# Computed edits to a nanobody against a DUF5675 domain-containing protein

The target was a DUF5675 domain-containing protein from Cyclobacteriaceae.

Target sequence: MILQLFRKYRPEKTVGFLMAEGKLITKTIEQTRIFPTPCIKEGKYEVLLKYNERRGWYLQIDNEPPDKYTIAPLDKGKYVPLLGIAPVLHWDRDVKFSKLATFKVLEALEKVFASGDRVWLEITEGDQDFLEDD

Starting nanobody, the first current lead: QVQLVESGGGLVQAGGSLRLSCAASGYTSSIDSIGWFRQAPGKEREGVAAMILELDIKLYADSVKGRFTISRDKGKNTVYLQMDSLKPEDTATYYCAALLFSSPTFQYDQWGQGTQVTVSS

A model of the two together, with the target as the first chain:
């Protein structure tokens, strides 16, 4: 299965659309490209389902070097993730629903992981309109 | 508050089966997910399987796929782990834990006491 992340680099954060098989799963937020620990570089990465006690269940983005980039909810009180990709319902409001948005990602991947099939994430800059209607 | 009680552990021969139960009580409407975890002596605790209850999403560690099945009893606050084709490497203390919807992350907040599973060769 191939997930596609189409993203745009805003001054304060990176915003995106996470797609699977031509269907929107969620919107996403990432760190800026210019931050000392920036958003992950564009490319193609394997996505792995992992667990540890500090994060719980999470989606690891397998990159080199192994920098532990993830697809995971925003931490409490945060508006931009330090590392990785945070699923969200809206880029500029309601960021507190990042856990619910992340459940939607897991729902889309459940059967693929259960079958033992591999999940890939392709990250590219998108030319789409990245404006939210208020 | 939420309380969790595991049961169904024991001694079994390799290739055998066990069914673990996790009974939740208290404010159970606050639970987003029930997960199964295990810890062998000298090792870190690891996730085995989890269920996101409202969406019926089931997650499994790679080491147990095709052998273990997580399920729940509809109308009851009990989650099960059916463990088939057991291996000596599955020997551990098994815990269930709850993820509350008030938690902003996937870190599980409420833990049971654990039940021992021992698989002999």
């Amino acid at each position: 299965m191939i997930l596609q992340l189409f993203r745009k680099y805003r001054p304060e954060k990176t915003v995106g659309f996470l797609m699977a098989e031509g269907k929107l799963i969620t919107k996403t937020i990432e760190q800026t490209r210019i931050f000392p620990t920036p958003c992950i570089k564009e490319g193609k990465y394997e996505v792995l389902l992992k667990y540890n006690e500090r994060r719980g269940w999470y989606l690891q983005i397998d990159n080199e070097p192994p920098d532990k980039y993830t697809i995971a909810p925003l931490d409490k009180g945060k508006y931009v993730p330090l590392l990785g990709i945070a699923p969200v319902l809206h880029w500029d409001r309601d960021v507190k629903f990042s856990k619910l948005a992340t459940f939607k990602v897991l729902e889309a991947l459940e059967k693929v992981f259960a079958s033992g099939d591999r999940v890939w994430l392709e990250i590219t800059e998108g030319d789409q309109d990245f404006l939210e209607d208020d | 508050q939420v309380q969790l009680v595991e049961s169904g552990g024991g001694l079994v021969q390799a290739g055998g089966s066990l069914r673990l139960s996790c009974a939740a009580s208290g404010y159970t409407s606050s639970i987003d997910s029930i997960g199964w975890f295990r810890q062998a002596p000298g090792k870190e605790r690891e996730g085995v399987a989890a269920m996101i209850l409202e969406l019926d999403i089931k997650l499994y560690a790679d080491s147990v796929k095709g052998r273990f099945t997580i399920s729940r009893d509809k109308g009851k606050n009990t989650v099960y782990l059916q463990m088939d084709s057991l291996k000596p490497e599955d020997t551990a203390t098994y815990y269930c834990a709850a993820l509350l919807f008030s938690s902003p992350t996937f870190q599980y907040d409420q833990w049971g006491q654990g039940t021992q599973v021992t698989v002999s060769s």

Residues are numbered sequentially along each chain. The structures and the binding outcomes alike were computed, and no binding has been measured.

## 1. Ile57Val and Lys58Arg

Both edits fell in CDR2 of the binder. Ile57 packed against target Glu107 and Glu110, and the backbone of Lys58 hydrogen-bonded to target Glu110.

Predicted binding was improved, and the double edit became the current lead. Val57 and Arg58 kept those contacts. Nearby, the binder's Ile52 now also reached target Leu106, Leu55 reached target Glu107, and Leu99 reached target Phe103. Arginine preserved the positive charge beside an acidic patch, which probably helped, though the two edits were not separated.

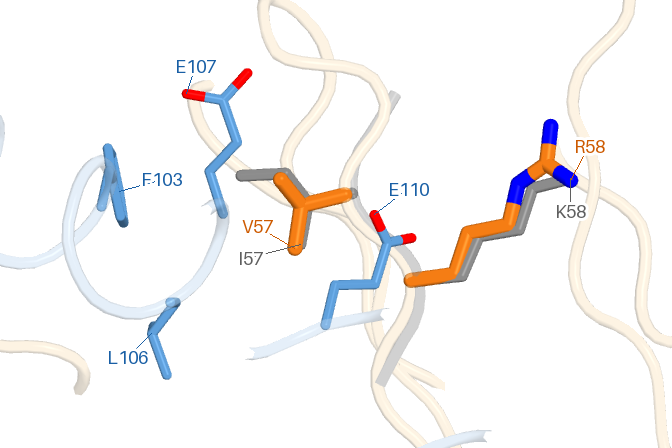
Ile57Val and Lys58Arg near target Phe103, Leu106, Glu107 and Glu110, with old side chains in gray, new ones in orange and target residues in blue. Each close-up shows one of several predicted models, with close polar atoms joined by dashes; the text goes by what most predictions agree on, which may be fewer bonds.

## 2. Leu100Phe and Ser103Phe

This round placed two phenylalanines in CDR3. In the current lead, Leu100 and Ser103 each hydrogen-bonded to target Lys99 through their backbones.

The edited design was far less likely to bind, by the model, and the current lead stayed in place. Neither phenylalanine could be positioned with confidence. The old hydrogen bonds did not come from the side chains, so the likelier problem was fitting two bulky aromatic rings into this stretch.

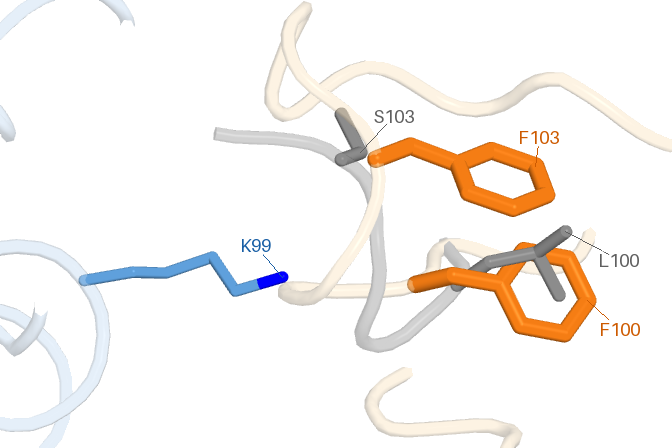
Leu100Phe and Ser103Phe laid onto the earlier design's pose, beside target Lys99.

## 3. Leu55Asn and Thr105Asp

Leu55, in CDR2, packed against target Phe103 and Glu107. Thr105, in CDR3, made only slight contact with target Asp75 and Lys99.

The pair came out far behind in the prediction, so the current lead did not change. The model offered no reliable placement for either new residue. Asparagine is polar where leucine had met the aromatic Phe103, a plausible cause, but the share owed to Thr105Asp is unknown.

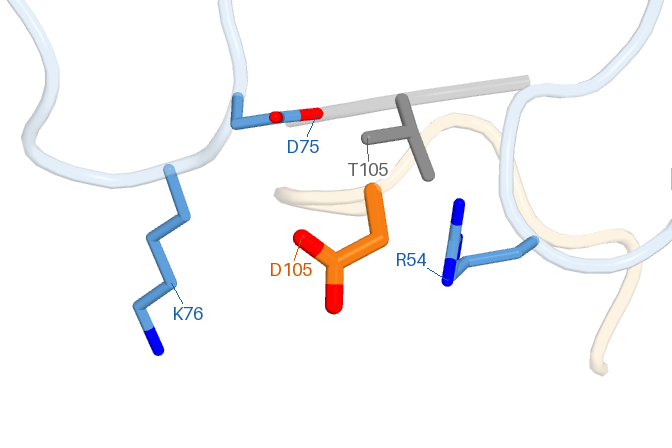
Thr105Asp near target Arg54, Asp75 and Lys76.

## 4. Phe106Trp and Tyr108Phe

Both edits exchanged one aromatic residue for another in CDR3. Phe106 packed against target Pro73, Lys99, Thr102, Phe103 and Leu106, while Tyr108 packed against target Trp57.

A large predicted loss followed, and the design was not carried forward. The contacts of Trp106 and Phe108 could not be modelled dependably. Tryptophan is larger than phenylalanine and may have been too big for a site already touching five target residues. The effect of removing the tyrosine hydroxyl cannot be judged separately.

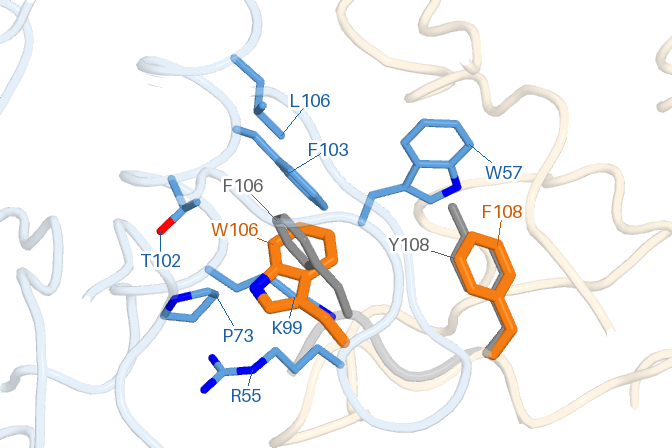
Phe106Trp and Tyr108Phe laid onto the earlier design's pose, near target Trp57, Pro73, Lys99 and Phe103.

## 5. Val57Lys and Pro104Tyr

Val57, introduced in the first round, packed against target Glu107 and Glu110. Pro104, in CDR3, packed against target Lys76.

By the model, this variant scored far below the current lead, which was kept. No trustworthy arrangement emerged for Lys57 or Tyr104. A lysine should suit two glutamates on charge alone, so charge does not account for the drop, and the earlier contacts do not settle which edit caused it.

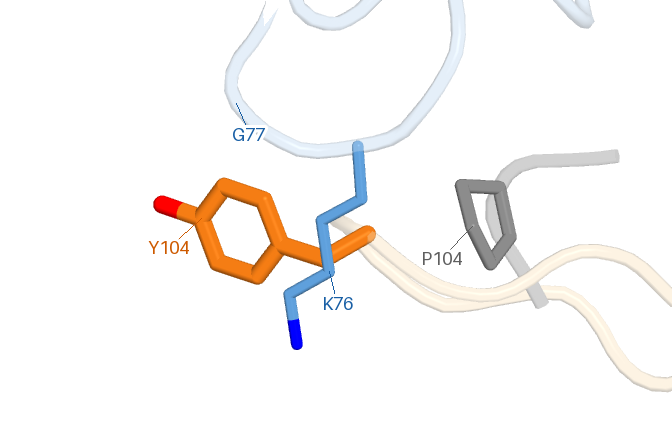
Pro104Tyr laid onto the earlier design's pose, near target Lys76 and Gly77.

## 6. Arg58Ile and Pro104Val

Here Arg58, whose backbone hydrogen-bonded to target Glu110, became isoleucine. Pro104, resting on target Lys76, became valine.

Predicted binding was greatly reduced, and the current lead held. Neither replacement had a dependable modelled position. Isoleucine removed a positive charge from the neighborhood of an acidic residue, which may have contributed. What valine did at position 104 remains unclear.

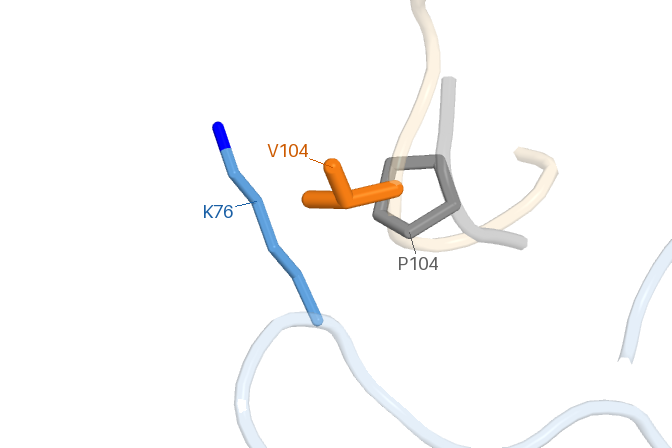
Pro104Val laid onto the earlier design's pose, beside target Lys76.

## 7. Pro104Gln and Gln107Leu

Pro104 again started from its packing against target Lys76. Gln107, also in CDR3, was in light contact with target Glu53, Arg54 and Arg55.

The design came out behind in the prediction, by a plain rather than a large margin, and was set aside. Gln104 still packed against Lys76, and Leu107 packed against Arg54. Elsewhere, the binder's Arg45 lost its salt bridge with target Glu53, and its Leu59 lost contact with target Leu106. Leucine cannot hydrogen-bond through its side chain, a probable drawback in this polar, charged area.

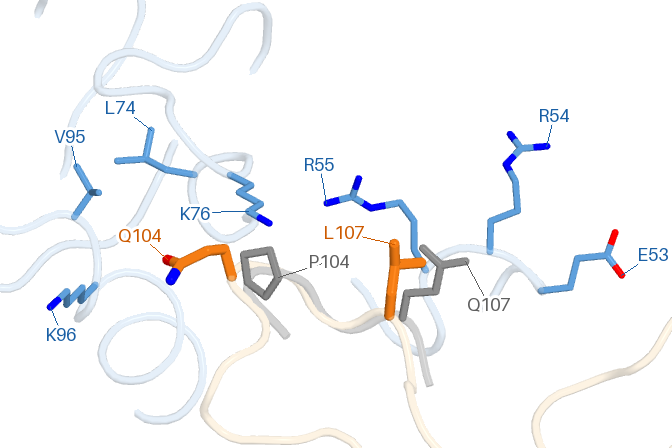
Pro104Gln and Gln107Leu near target Glu53, Arg54, Arg55 and Lys76.

## 8. Leu59Tyr and Phe106Val

Leu59, in CDR2, packed against target Leu49, Trp57 and Leu106. Phe106 had the same five-residue contact surface as in round 4.

The variant was much less likely to bind, by the model, leaving the current lead unchanged. Both new side chains lacked a confident placement. Valine is much smaller than phenylalanine and would probably cover less of the surface, while tyrosine brought extra bulk and a polar hydroxyl to a largely apolar site. Either could have mattered.

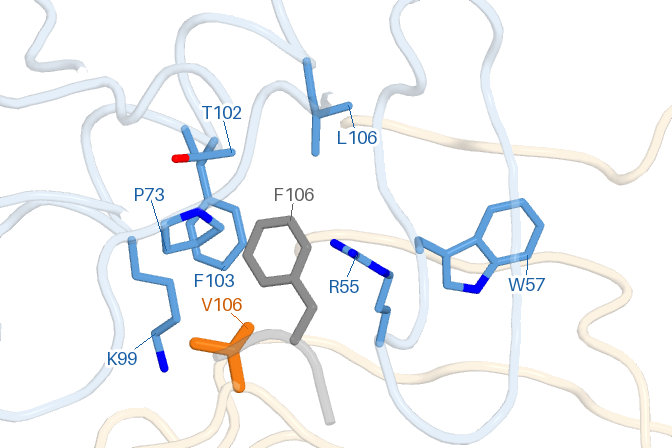
Phe106Val laid onto the earlier design's pose, near target Pro73, Lys99, Thr102, Phe103 and Leu106.

## 9. Asp56Glu and Phe106Leu

Asp56, in CDR2, made marginal contact with target Glu110. Phe106 was edited once more, this time to leucine.

This combination scored above the current lead and replaced it. Glu56 stayed at the edge of Glu110. Leu106 kept its packing on Pro73, Lys99 and Phe103 but gave up Thr102 and target Leu106. The side chain of the binder's Gln107 gained a hydrogen bond to the backbone of target Glu53, which may have offset the smaller packing surface. The separate effect of Asp56Glu is unknown.

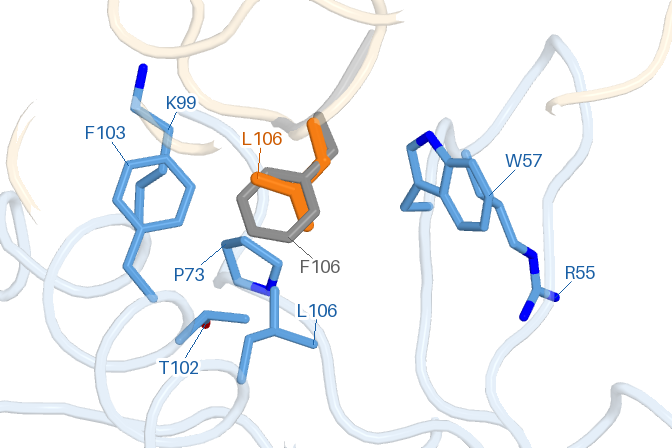
Phe106Leu near target Trp57, Pro73, Lys99, Thr102, Phe103 and Leu106.

## 10. Leu100Asp and Phe101Leu

These neighbors in CDR3 both hydrogen-bonded to target Lys99 through their backbones. The edits made position 100 acidic and replaced the aromatic ring at 101 with a smaller apolar side chain.

A large predicted loss resulted, and the current lead remained. The model could not settle the position of either residue. An aspartate near a lysine looks favorable by charge, so the contacts leave this result unexplained.

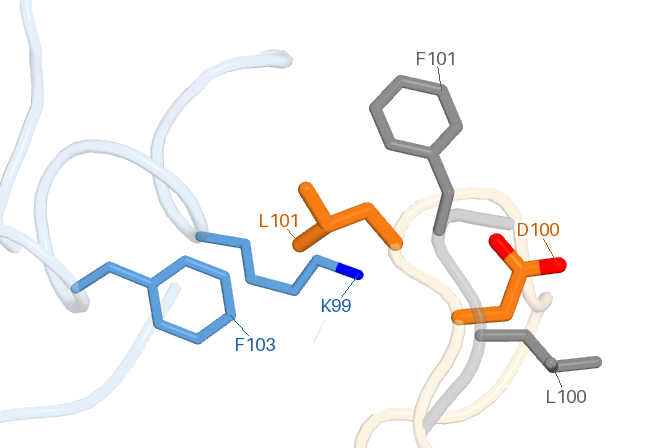
Leu100Asp and Phe101Leu laid onto the earlier design's pose, near target Lys99 and Phe103.

## 11. Leu100Phe and Leu106Pro

Leu100Phe returned with a new partner. Leu100 still had its backbone hydrogen bond to target Lys99, and the binder's Leu106 packed against target Pro73, Lys99 and Phe103.

Again the prediction fell far below the current lead, which was retained. Contacts for Phe100 and Pro106 could not be assigned with confidence. Proline is smaller than leucine and may have filled the site less well, although Phe100 was equally open to suspicion.

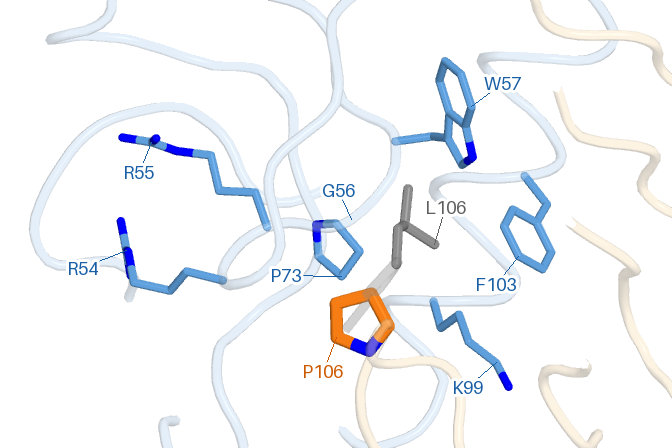
Leu106Pro near target Trp57, Pro73, Lys99 and Phe103.

## 12. Asp32Thr and Pro104Ala

Asp32, in CDR1, formed a salt bridge with target Lys99 and packed against target Phe103. Pro104 packed against target Lys76.

Predicted binding was reduced, though not drastically, and the current lead was kept. Thr32 still touched Phe103 and Ala104 still touched Lys76, but the salt bridge was gone. Threonine carries no charge to pair with lysine, which probably explains part of the loss.

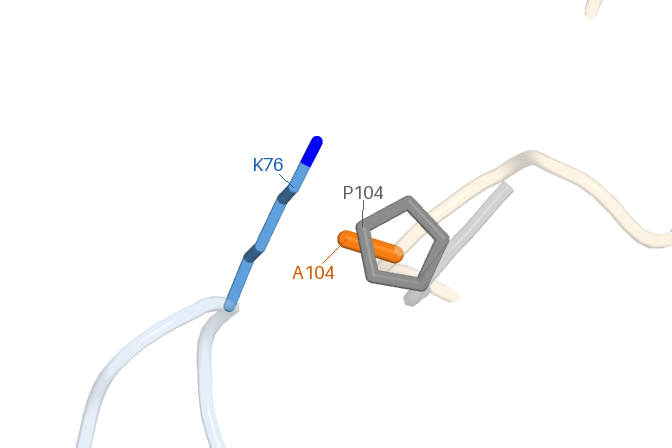
Pro104Ala beside target Lys76.

## 13. Asp32Gly and Leu106Tyr

The same Asp32, with its salt bridge to target Lys99 and its packing on Phe103, was cut back to glycine. The binder's Leu106, packed on target Pro73, Lys99 and Phe103, became tyrosine.

The design landed far behind in the prediction and was not adopted. Neither edited position could be modelled with assurance. Glycine has no side chain with which to make a salt bridge, a likely handicap, but the bulkier, more polar Tyr106 may have added to it.

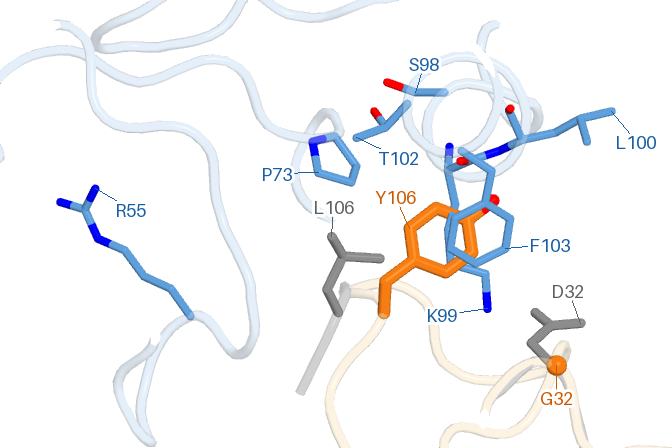
Asp32Gly and Leu106Tyr laid onto the earlier design's pose, near target Pro73, Lys99, Thr102 and Phe103.

## 14. Phe101Glu and Ser103Asn

Phe101 and Ser103 both used their backbones to hydrogen-bond to target Lys99. One edit introduced a negative charge, and the other a somewhat larger polar side chain.

The model gave a predicted gain, and this design became the current lead. Glu101 and Asn103 retained the backbone hydrogen bonds, with no new contact apparent. Glutamate's charge may suit the nearby lysine, but the unchanged contacts do not prove it or separate the two edits.

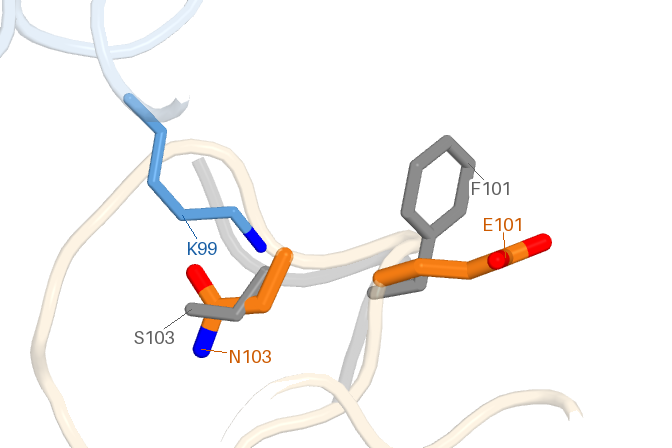
Phe101Glu and Ser103Asn beside target Lys99.

## 15. Leu55Ile and Leu59Tyr

Both edits lay in CDR2. Leu55 packed against target Phe103 and Glu107, and Leu59 against target Leu49, Trp57 and Leu106.

Predicted binding was strongly reduced, so the current lead stood. No convincing position was found for Ile55 or Tyr59. Isoleucine is as apolar as leucine and similar in size, so the bulk and hydroxyl of tyrosine seem the likelier difficulty, though this remains an inference.

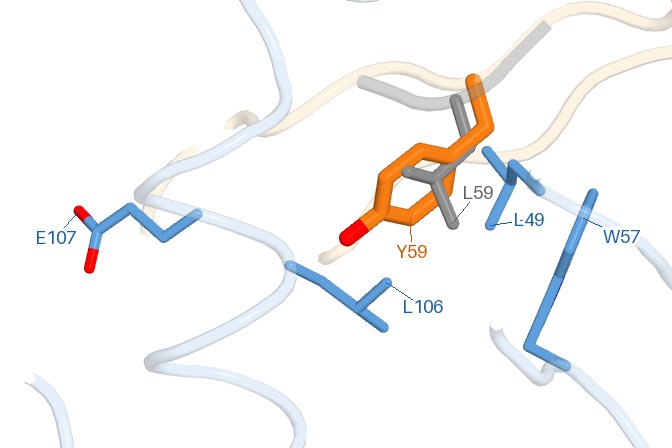
Leu59Tyr near target Leu49, Trp57, Leu106 and Glu107.

## The final design

The design from round 14 was the overall best. It was predicted to bind far better than the starting nanobody, with moderate confidence in the modelled interface. It carried Asp56Glu, Ile57Val, Lys58Arg, Phe101Glu, Ser103Asn and Phe106Leu.

Final nanobody: QVQLVESGGGLVQAGGSLRLSCAASGYTSSIDSIGWFRQAPGKEREGVAAMILELEVRLYADSVKGRFTISRDKGKNTVYLQMDSLKPEDTATYYCAALLESNPTLQYDQWGQGTQVTVSS

In this model, Arg58 also formed a salt bridge with target Glu110, and Gln107 hydrogen-bonded to the backbones of target Glu53 and Arg54.

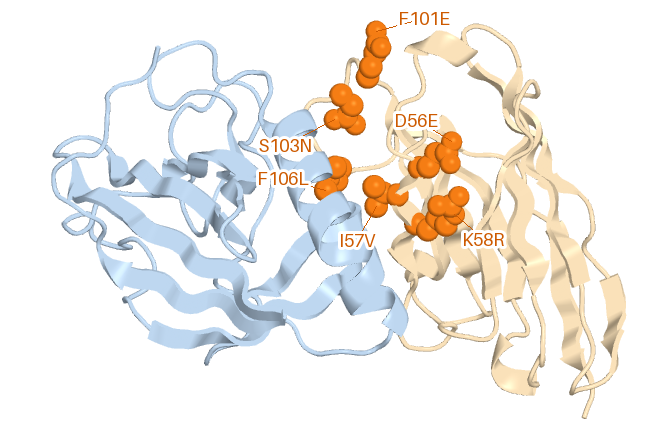
The whole final complex, with the target in pale blue, the binder in pale orange and the side chains that differ from the start as orange spheres.

## What this target wants from a binder

The predictions favored an apolar center flanked by matched charges. Target Phe103, Leu106 and Trp57 were met largely by apolar binder residues. Leucine was the best residue tried at positions 55 and 59, and tyrosine at 59 accompanied a large loss both times. At 106, leucine appeared in an improved design, whereas tryptophan, valine, proline and tyrosine all appeared in much weaker ones. A mid-sized, flexible apolar side chain is therefore the safest reading there.

Target Lys99 favored an acidic partner at position 32, since threonine and glycine both accompanied losses. It also received backbone hydrogen bonds from positions 100, 101 and 103. Glutamate at 101 and asparagine at 103 were accepted together, while phenylalanine or aspartate at 100 appeared only in much weaker designs. Negative charge near this lysine was thus not enough by itself.

Near target Glu107 and Glu110, the predictions favored valine at 57 and arginine at 58. Lysine at 57 and isoleucine at 58 did poorly in their pairs. Around target Glu53 and Arg54, glutamine at 107 looked preferable to leucine. Proline at 104, against target Lys76, was never improved upon, though its replacements were always tested alongside another edit.

Every round changed two residues, so these lessons about single positions remain provisional. The predictions favor keeping the apolar center and the charge pairs, and avoiding oversized or polar side chains within that center.